The starting design was a helical minibinder of 94 residues that laid its first and third helices across strands and loops of the UPF0349 protein GIW82_12230, from Bacilli. Every structure and outcome described here was predicted by a model, not observed in an experiment.

Target sequence: MNPIVEFCISNLANGAQSCFEELEKDPSLDVLEYGCLSYCSTCAETLFALVNGEIVEAETPEELTRKIYEFIEENPLF

Starting binder sequence: SPPVTLEKVEKAAALFRQRAANHKRDARQLIASGRLVREARAVLREVERDEREMEALLREVYAAGASQAAMEHFEDRAEVLFEHARDHERRLSQ

A model of the two together, with the target as the first chain:
Amino acid sequence: MNPIVEFCISNLANGAQSCFEELEKDPSLDVLEYGCLSYCSTCAETLFALVNGEIVEAETPEELTRKIYEFIEENPLF
Amino acid sequence: SPPVTLEKVEKAAALFRQRAANHKRDARQLIASGRLVREARAVLREVERDEREMEALLREVYAAGASQAAMEHFEDRAEVLFEHARDHERRLSQ
Repeated sequence: MNPIVEFCISNLANGAQSCFEELEKDPSLDVLEYGCLSYCSTCAETLFALVNGEIVEAETPEELTRKIYEFIEENPLF
Repeated sequence: SPPVTLEKVEKAAALFRQRAANHKRDARQLIASGRLVREARAVLREVERDEREMEALLREVYAAGASQAAMEHFEDRAEVLFEHARDHERRLSQ
């Protein structure tokens, strides 16, 4: 099963766009974009994505990308 | 590879339910707006069928006392259901 990485459209606009674009190129990931992930306060303060339903936060898109891959490696679903 | 755990089975079921709910919402939106109606209705039926299978698989895991064999069967079938969800996403995003 491919890991599922979900981005909020507002957070992409706040700076997560380059992380989203890089991860979209990886065929081993299901990268999804939604209008609202119900993390509005987090969205205003940090960059984030959900990885298999778990929040991963970072200060920069490069850090977010790294943390997402680290989370996937450390927390396999199957 | 690590063995399948009940926690991972339950996590996968929760992830599938969320994805299915999103696809049903998107399909219903397309139908209501008159966009892609035949395709959206087909996806809606397929998602509903897949939801029933996911729930049946989860029940089978519990009925088998979360045996390793039952959880591995769940993993195999869940992989197919997530492939369907990927296809549904593509078809609704045309």

The target's terminal Phe78 lay among binder residues Val4, Ala12, Phe74 and Glu75. Along the binder's first helix, Lys8 met target Pro76 and Leu77, Leu15 rested on target Asn52, and Asn22 hydrogen-bonded to target Tyr34. From the third helix, Glu79 and Phe82 covered target Met1, with Phe82 also reaching target Ile4. Salt bridges joined binder Lys11, Arg19 and Arg86 to the target, the first at Glu54 and the others at Asp30. This design was the current lead at the outset.

The first mutant carried histidine in place of binder Leu15 and threonine in place of Glu75, and its predicted binding worsened greatly. The leucine had lain against target Asn52 and the glutamate against target Phe78. Without them the binder could not be placed reliably, so there were no new contacts to examine, and the loss could not be assigned to either substitution.

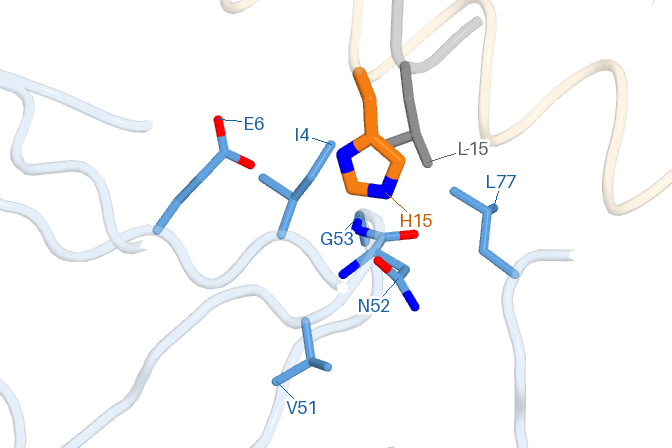
Histidine (orange) in place of binder Leu15 (gray), with target Ile4, Glu6, Asn52 and Leu77 among the residues in blue. Only one of the repeated predictions is pictured each time, with dashes for its possible hydrogen bonds; the description keeps to bonds found in a majority of the models.

The mutant with methionine in place of binder Glu79 seemed, in the model, to bind about as strongly as the current lead. Glutamate had rested on target Met1 and hydrogen-bonded to its backbone. Methionine only grazed that residue, and binder Val4 lost touch with target Phe78. Those interactions were apparently dispensable, but the substitution was not kept.

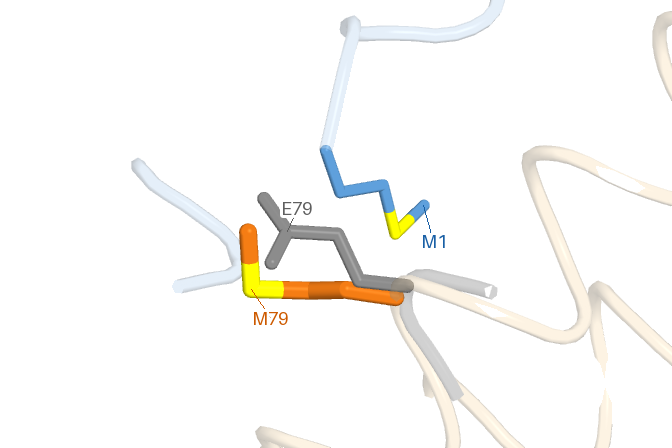
Methionine in place of binder Glu79, beside target Met1.

With glutamate in place of binder Ala12, computed binding appeared sharply diminished. The alanine's methyl group had sat against target Phe78, and the mutant had no dependable binding orientation. A larger, charged side chain probably could not fit beside that ring without crowding it or giving up favorable contact with water.

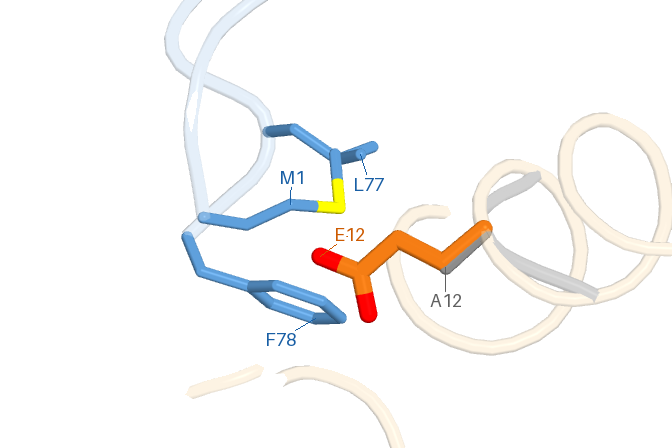
Glutamate in place of binder Ala12, laid onto the earlier design's pose near target Met1, Leu77 and Phe78.

Against the current lead, a mutant with isoleucine in place of binder Glu79 and valine in place of Arg86 was predicted to be far worse. The pair removed both the hydrogen bond to target Met1 and the salt bridge to target Asp30, and no well-defined complex emerged. Losing both polar anchors may have been too much, although their separate costs were unresolved.

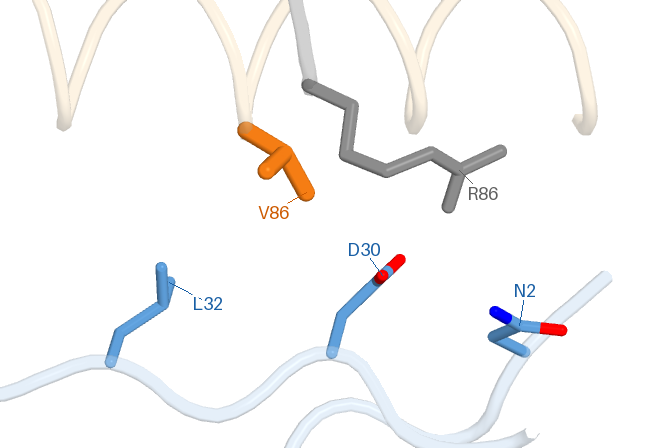
Valine in place of binder Arg86, with target Asn2, Asp30 and Leu32.

For glutamate in place of binder Arg86, the modelled verdict was much weaker binding. Arginine had paired with target Asp30, and the reversal presumably turned that attraction into repulsion. The mutant's position on the target was too uncertain to show this directly.

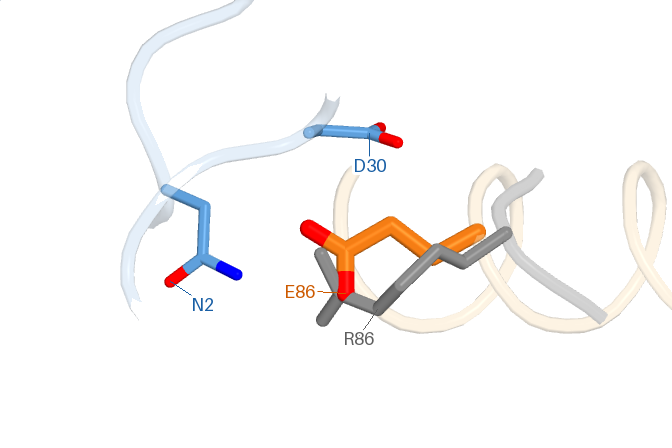
Glutamate in place of binder Arg86, with target Asn2 and Asp30.

The mutant with lysine in place of binder Glu75 was predicted to bind more strongly than the current lead. Both side chains lay against target Phe78, so the contacts did not explain the gain. Lysine's long hydrocarbon stem may have suited the ring, or its positive charge the acidic target. This mutant became the current lead.

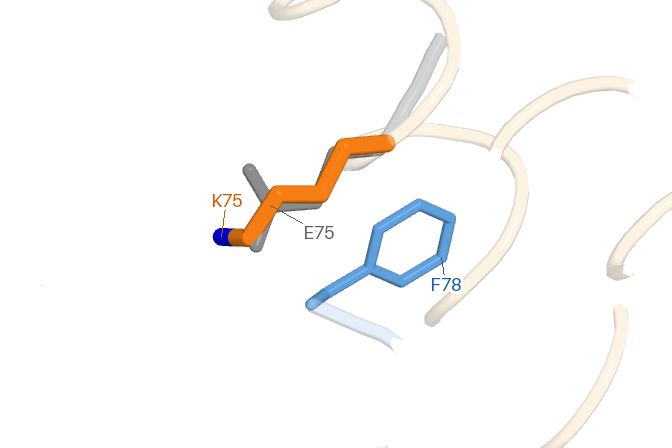
Lysine in place of binder Glu75, beside target Phe78.

With histidine in place of binder Glu89, modelled binding appeared enhanced. Glutamate had scarcely reached target Leu32, whereas histidine lay against target Leu32 and Tyr34 and hydrogen-bonded to the backbone of Glu33 between them. A flat ring with a polar edge plausibly suited this exposed strand. Contacts also moved elsewhere: binder Arg19 switched its salt bridge from target Asp30 to Glu6 and reached target Ile4, while binder Lys8 lost its hydrogen bond to target Pro76. His89 was carried forward with Lys75.

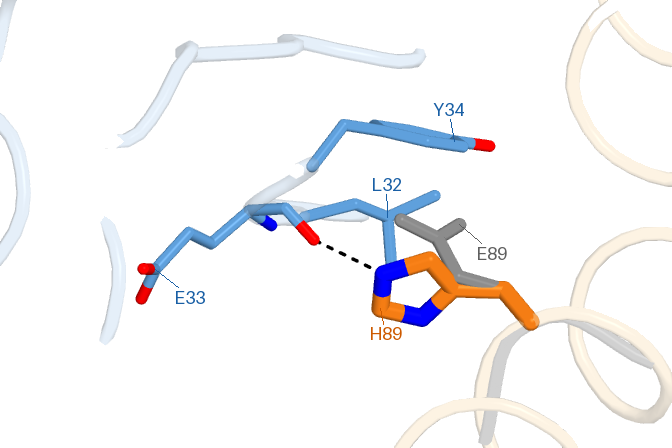
Histidine in place of binder Glu89, with the old binder laid onto the new pose beside target Leu32, Glu33 and Tyr34.

Compared with the current lead, a mutant with tyrosine in place of binder Phe82 and asparagine in place of Arg86 was computed to be worse. Tyrosine extended the ring's contact from target Met1 to Ile4 and Leu77, while asparagine exchanged the salt bridge with target Asp30 for a hydrogen bond. The bridge between binder Arg19 and target Glu6 also disappeared. Weaker charge pairing may have outweighed the broader aromatic contact, but neither substitution was tested alone.

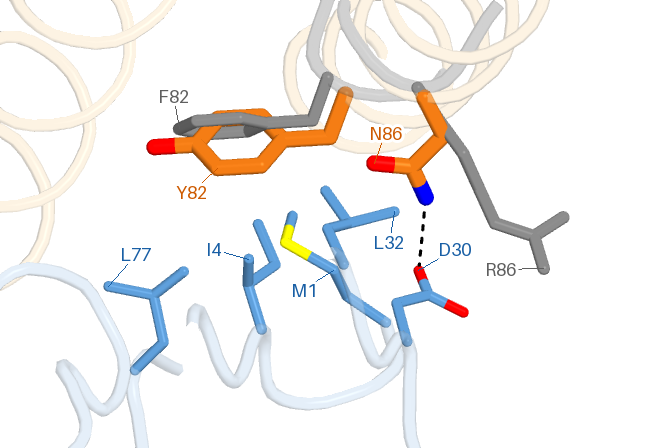
Tyrosine in place of binder Phe82 and asparagine in place of Arg86, with target Met1, Ile4, Asp30, Leu32 and Leu77.

Arginine in place of binder Lys8 left predicted binding steady. Lysine had touched target Leu77 and Phe78, and arginine touched Pro76 and Leu77 instead. One long cation seemed to serve as well as another along the target's tail, and lysine stayed.

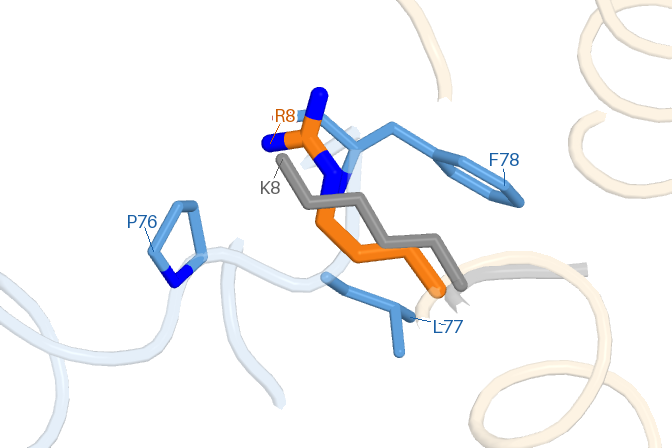
Arginine in place of binder Lys8, with target Pro76, Leu77 and Phe78.

The mutant with glutamate in place of binder Arg86, now alongside Lys75 and His89, was expected to bind less strongly than the current lead. The salt bridge gave way to a carboxylate close to that of target Asp30, a likely source of repulsion. The penalty was smaller than in the starting design, perhaps because the improved interface could hold the binder in position despite it.

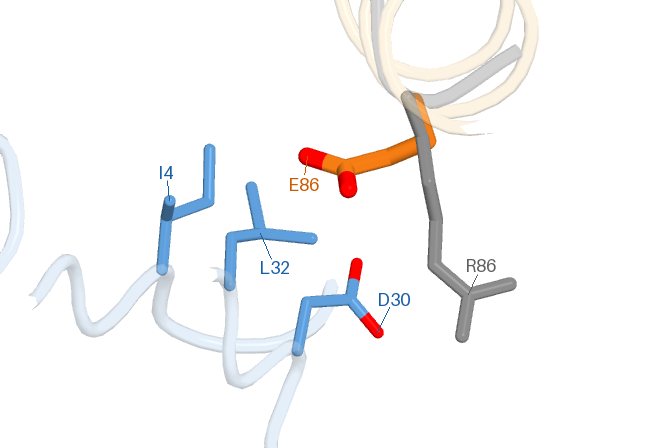
Glutamate in place of binder Arg86, with target Ile4, Asp30 and Leu32.

With methionine in place of binder Arg19 and valine in place of Arg86, computed binding appeared stronger. Methionine kept the contact with target Ile4 but gave up the salt bridge to target Glu6 and a hydrogen bond to Tyr34. Valine still touched target Asp30, without pairing with its charge. Meanwhile binder Ala78 and Glu79 closed onto target Phe78, and binder Phe82 reached target Leu77 as binder Leu15 left it.

Closer nonpolar packing may have repaid the loss of salt bridges, whose attraction is partly offset by the cost of shedding water. Credit belonged to the pair, especially as Val86 had fared badly with Ile79 in the starting design. Both substitutions entered the current lead.

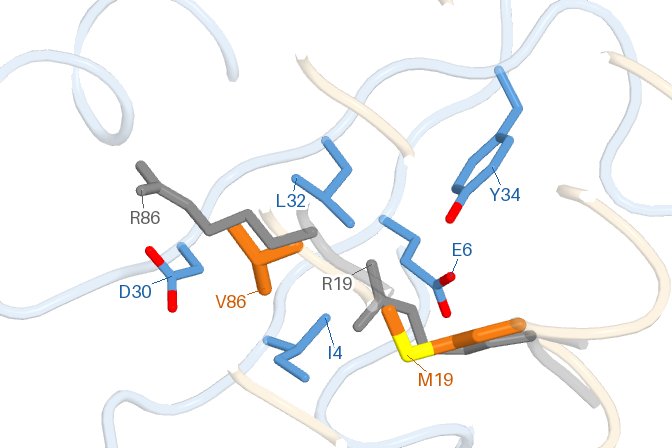
Methionine in place of binder Arg19 and valine in place of Arg86, with target Ile4, Glu6, Asp30, Leu32 and Tyr34.

Relative to the current lead, histidine in place of binder Val86 was predicted to be worse. Histidine retained the contact with target Asp30 and added one with Leu32, so the contacts offered no clear reason. Partly burying a polar ring without a hydrogen-bond partner on the target was one possible cost.

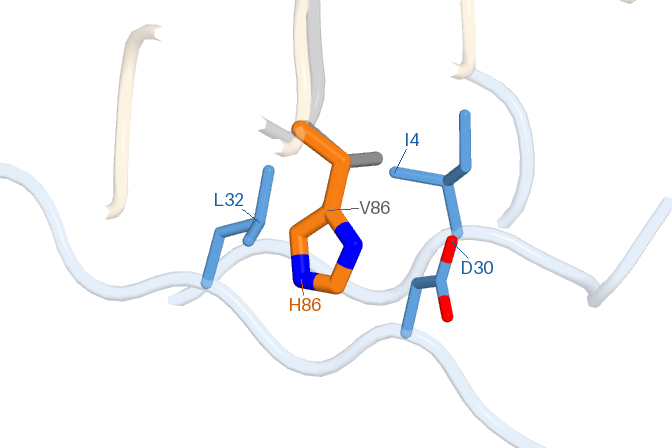
Histidine in place of binder Val86, with target Ile4, Asp30 and Leu32.

For glutamine in place of binder Leu15 together with leucine in place of Phe74, the computed verdict was a large loss of binding. Glutamine stayed against target Asn52 and added hydrogen bonds to it and to the backbone of target Asn75, while the smaller leucine still met target Phe78. The binder shifted, however, gaining contacts around target Gly53 as its Lys11, Ala12 and Asn22 lost their respective interactions with target Glu54, Leu77 and Tyr34. The new hydrogen bonds apparently did not compensate, and either substitution could have caused the shift.

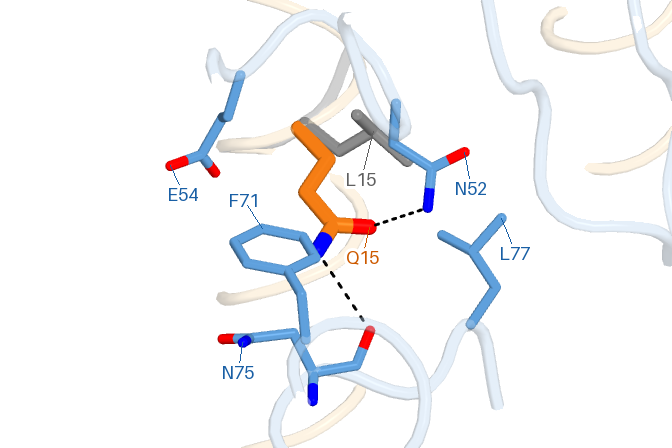
Glutamine in place of binder Leu15, with the old binder laid onto the new pose near target Asn52, Glu54, Asn75 and Leu77.

The mutant with leucine in place of binder His23 and tyrosine in place of His89 seemed, in the model, to bind less strongly than the current lead. His23 had rested on target Tyr34 and hydrogen-bonded to it, whereas leucine made no lasting contact with the target. Tyrosine reproduced the interactions of His89 with target Leu32, Glu33 and Tyr34. That made position 23 the likelier source of the loss, though the paired substitutions could not establish it.

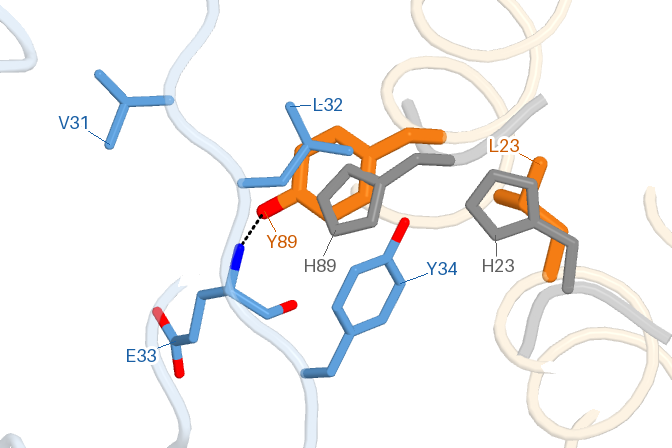
Tyrosine in place of binder His89 and leucine in place of His23, with target Val31, Leu32, Glu33 and Tyr34.

With phenylalanine in place of binder Met19, predicted binding appeared diminished. The ring kept the contact with target Ile4 but also lay against target Glu6. Binder Ala12 lost contact with target Leu77, although binder Leu15 regained it and Val86 reached target Ile4. A rigid, bulky ring beside a carboxylate probably fitted less comfortably than flexible methionine.

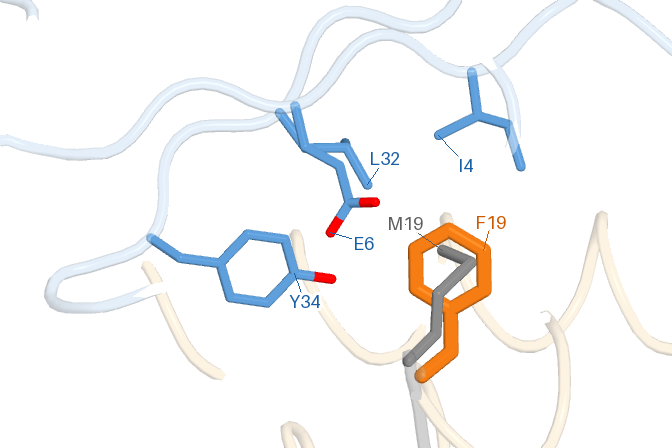
Phenylalanine in place of binder Met19, with target Ile4, Glu6, Leu32 and Tyr34.

Set against the current lead, isoleucine in place of binder Lys8 was computed to be equivalent. Lysine here touched only target Phe78, and isoleucine touched Leu77 as well, but binder Phe82 lost its own contact with that leucine. The changes may have cancelled, and the substitution was not kept.

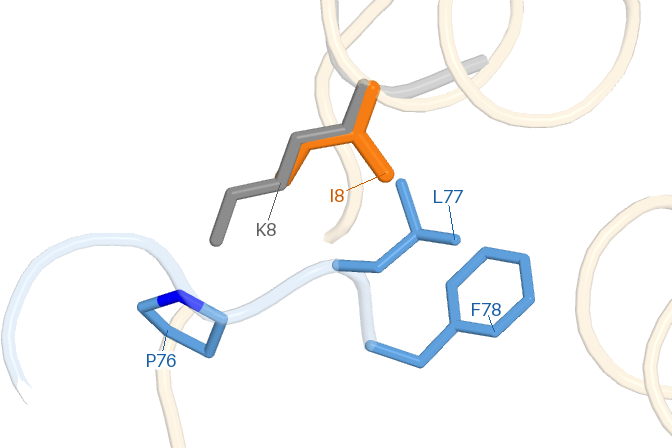
Isoleucine in place of binder Lys8, with target Pro76, Leu77 and Phe78.

For serine in place of binder Lys8, modelled binding held steady. Where lysine had rested on target Phe78, the short serine only brushed it and Leu77, and binder Ala78 and Phe82 lost their contacts with the same tail. Position 8 thus seemed to ask little of its side chain, and the current lead was unchanged.

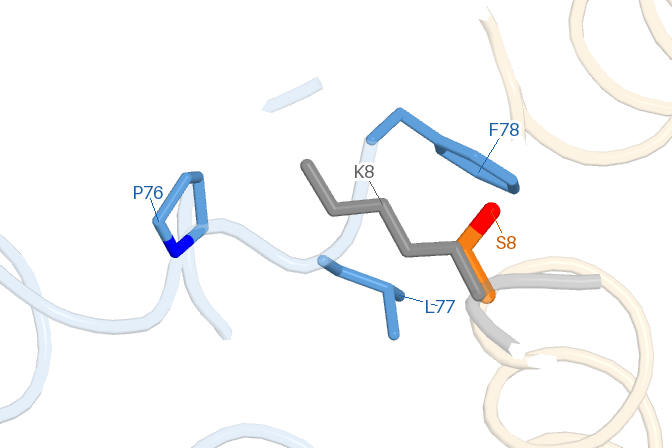
Serine in place of binder Lys8, with target Pro76, Leu77 and Phe78.

The best design overall carried methionine in place of Arg19, lysine in place of Glu75, valine in place of Arg86 and histidine in place of Glu89. It was predicted to bind far better than the starting design, with a confidently modelled interface.

Final binder sequence: SPPVTLEKVEKAAALFRQMAANHKRDARQLIASGRLVREARAVLREVERDEREMEALLREVYAAGASQAAMEHFKDRAEVLFEHAVDHHRRLSQ

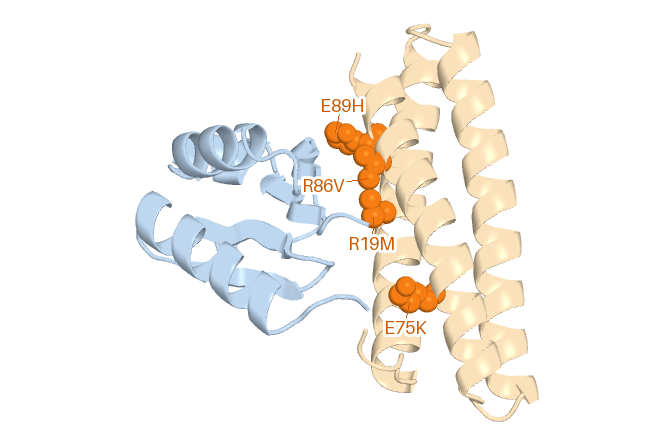
The whole final complex, with the target in pale blue, the binder in pale orange and the side chains that differ from the start as orange spheres.

The predictions favored a binder that enclosed target Phe78, using a small alanine at binder position 12 along with Phe74, Ala78 and lysine rather than glutamate at 75. On the target strand from Leu32 to Tyr34, they favored rings able both to pack and to hydrogen-bond, as shown by binder His89 and suggested by His23. Between these regions, the preferred combination was a flexible methionine at binder position 19 against target Ile4 with a compact valine at 86 against target Asp30. The best design also retained binder Phe82 over target Met1, Ile4 and Leu77, binder Leu15 on target Asn52, and binder Lys11 paired with target Glu54. Binder position 8 tolerated varied side chains, and 79 accepted methionine.

The predictions disfavored glutamate at binder position 12 or 86, histidine in place of Val86, and phenylalanine in place of Met19. Polar replacements for binder Leu15 also warranted caution, although both came with a second substitution. Extra contacts or hydrogen bonds at one position did not reliably improve predicted binding, particularly when others were lost across the interface.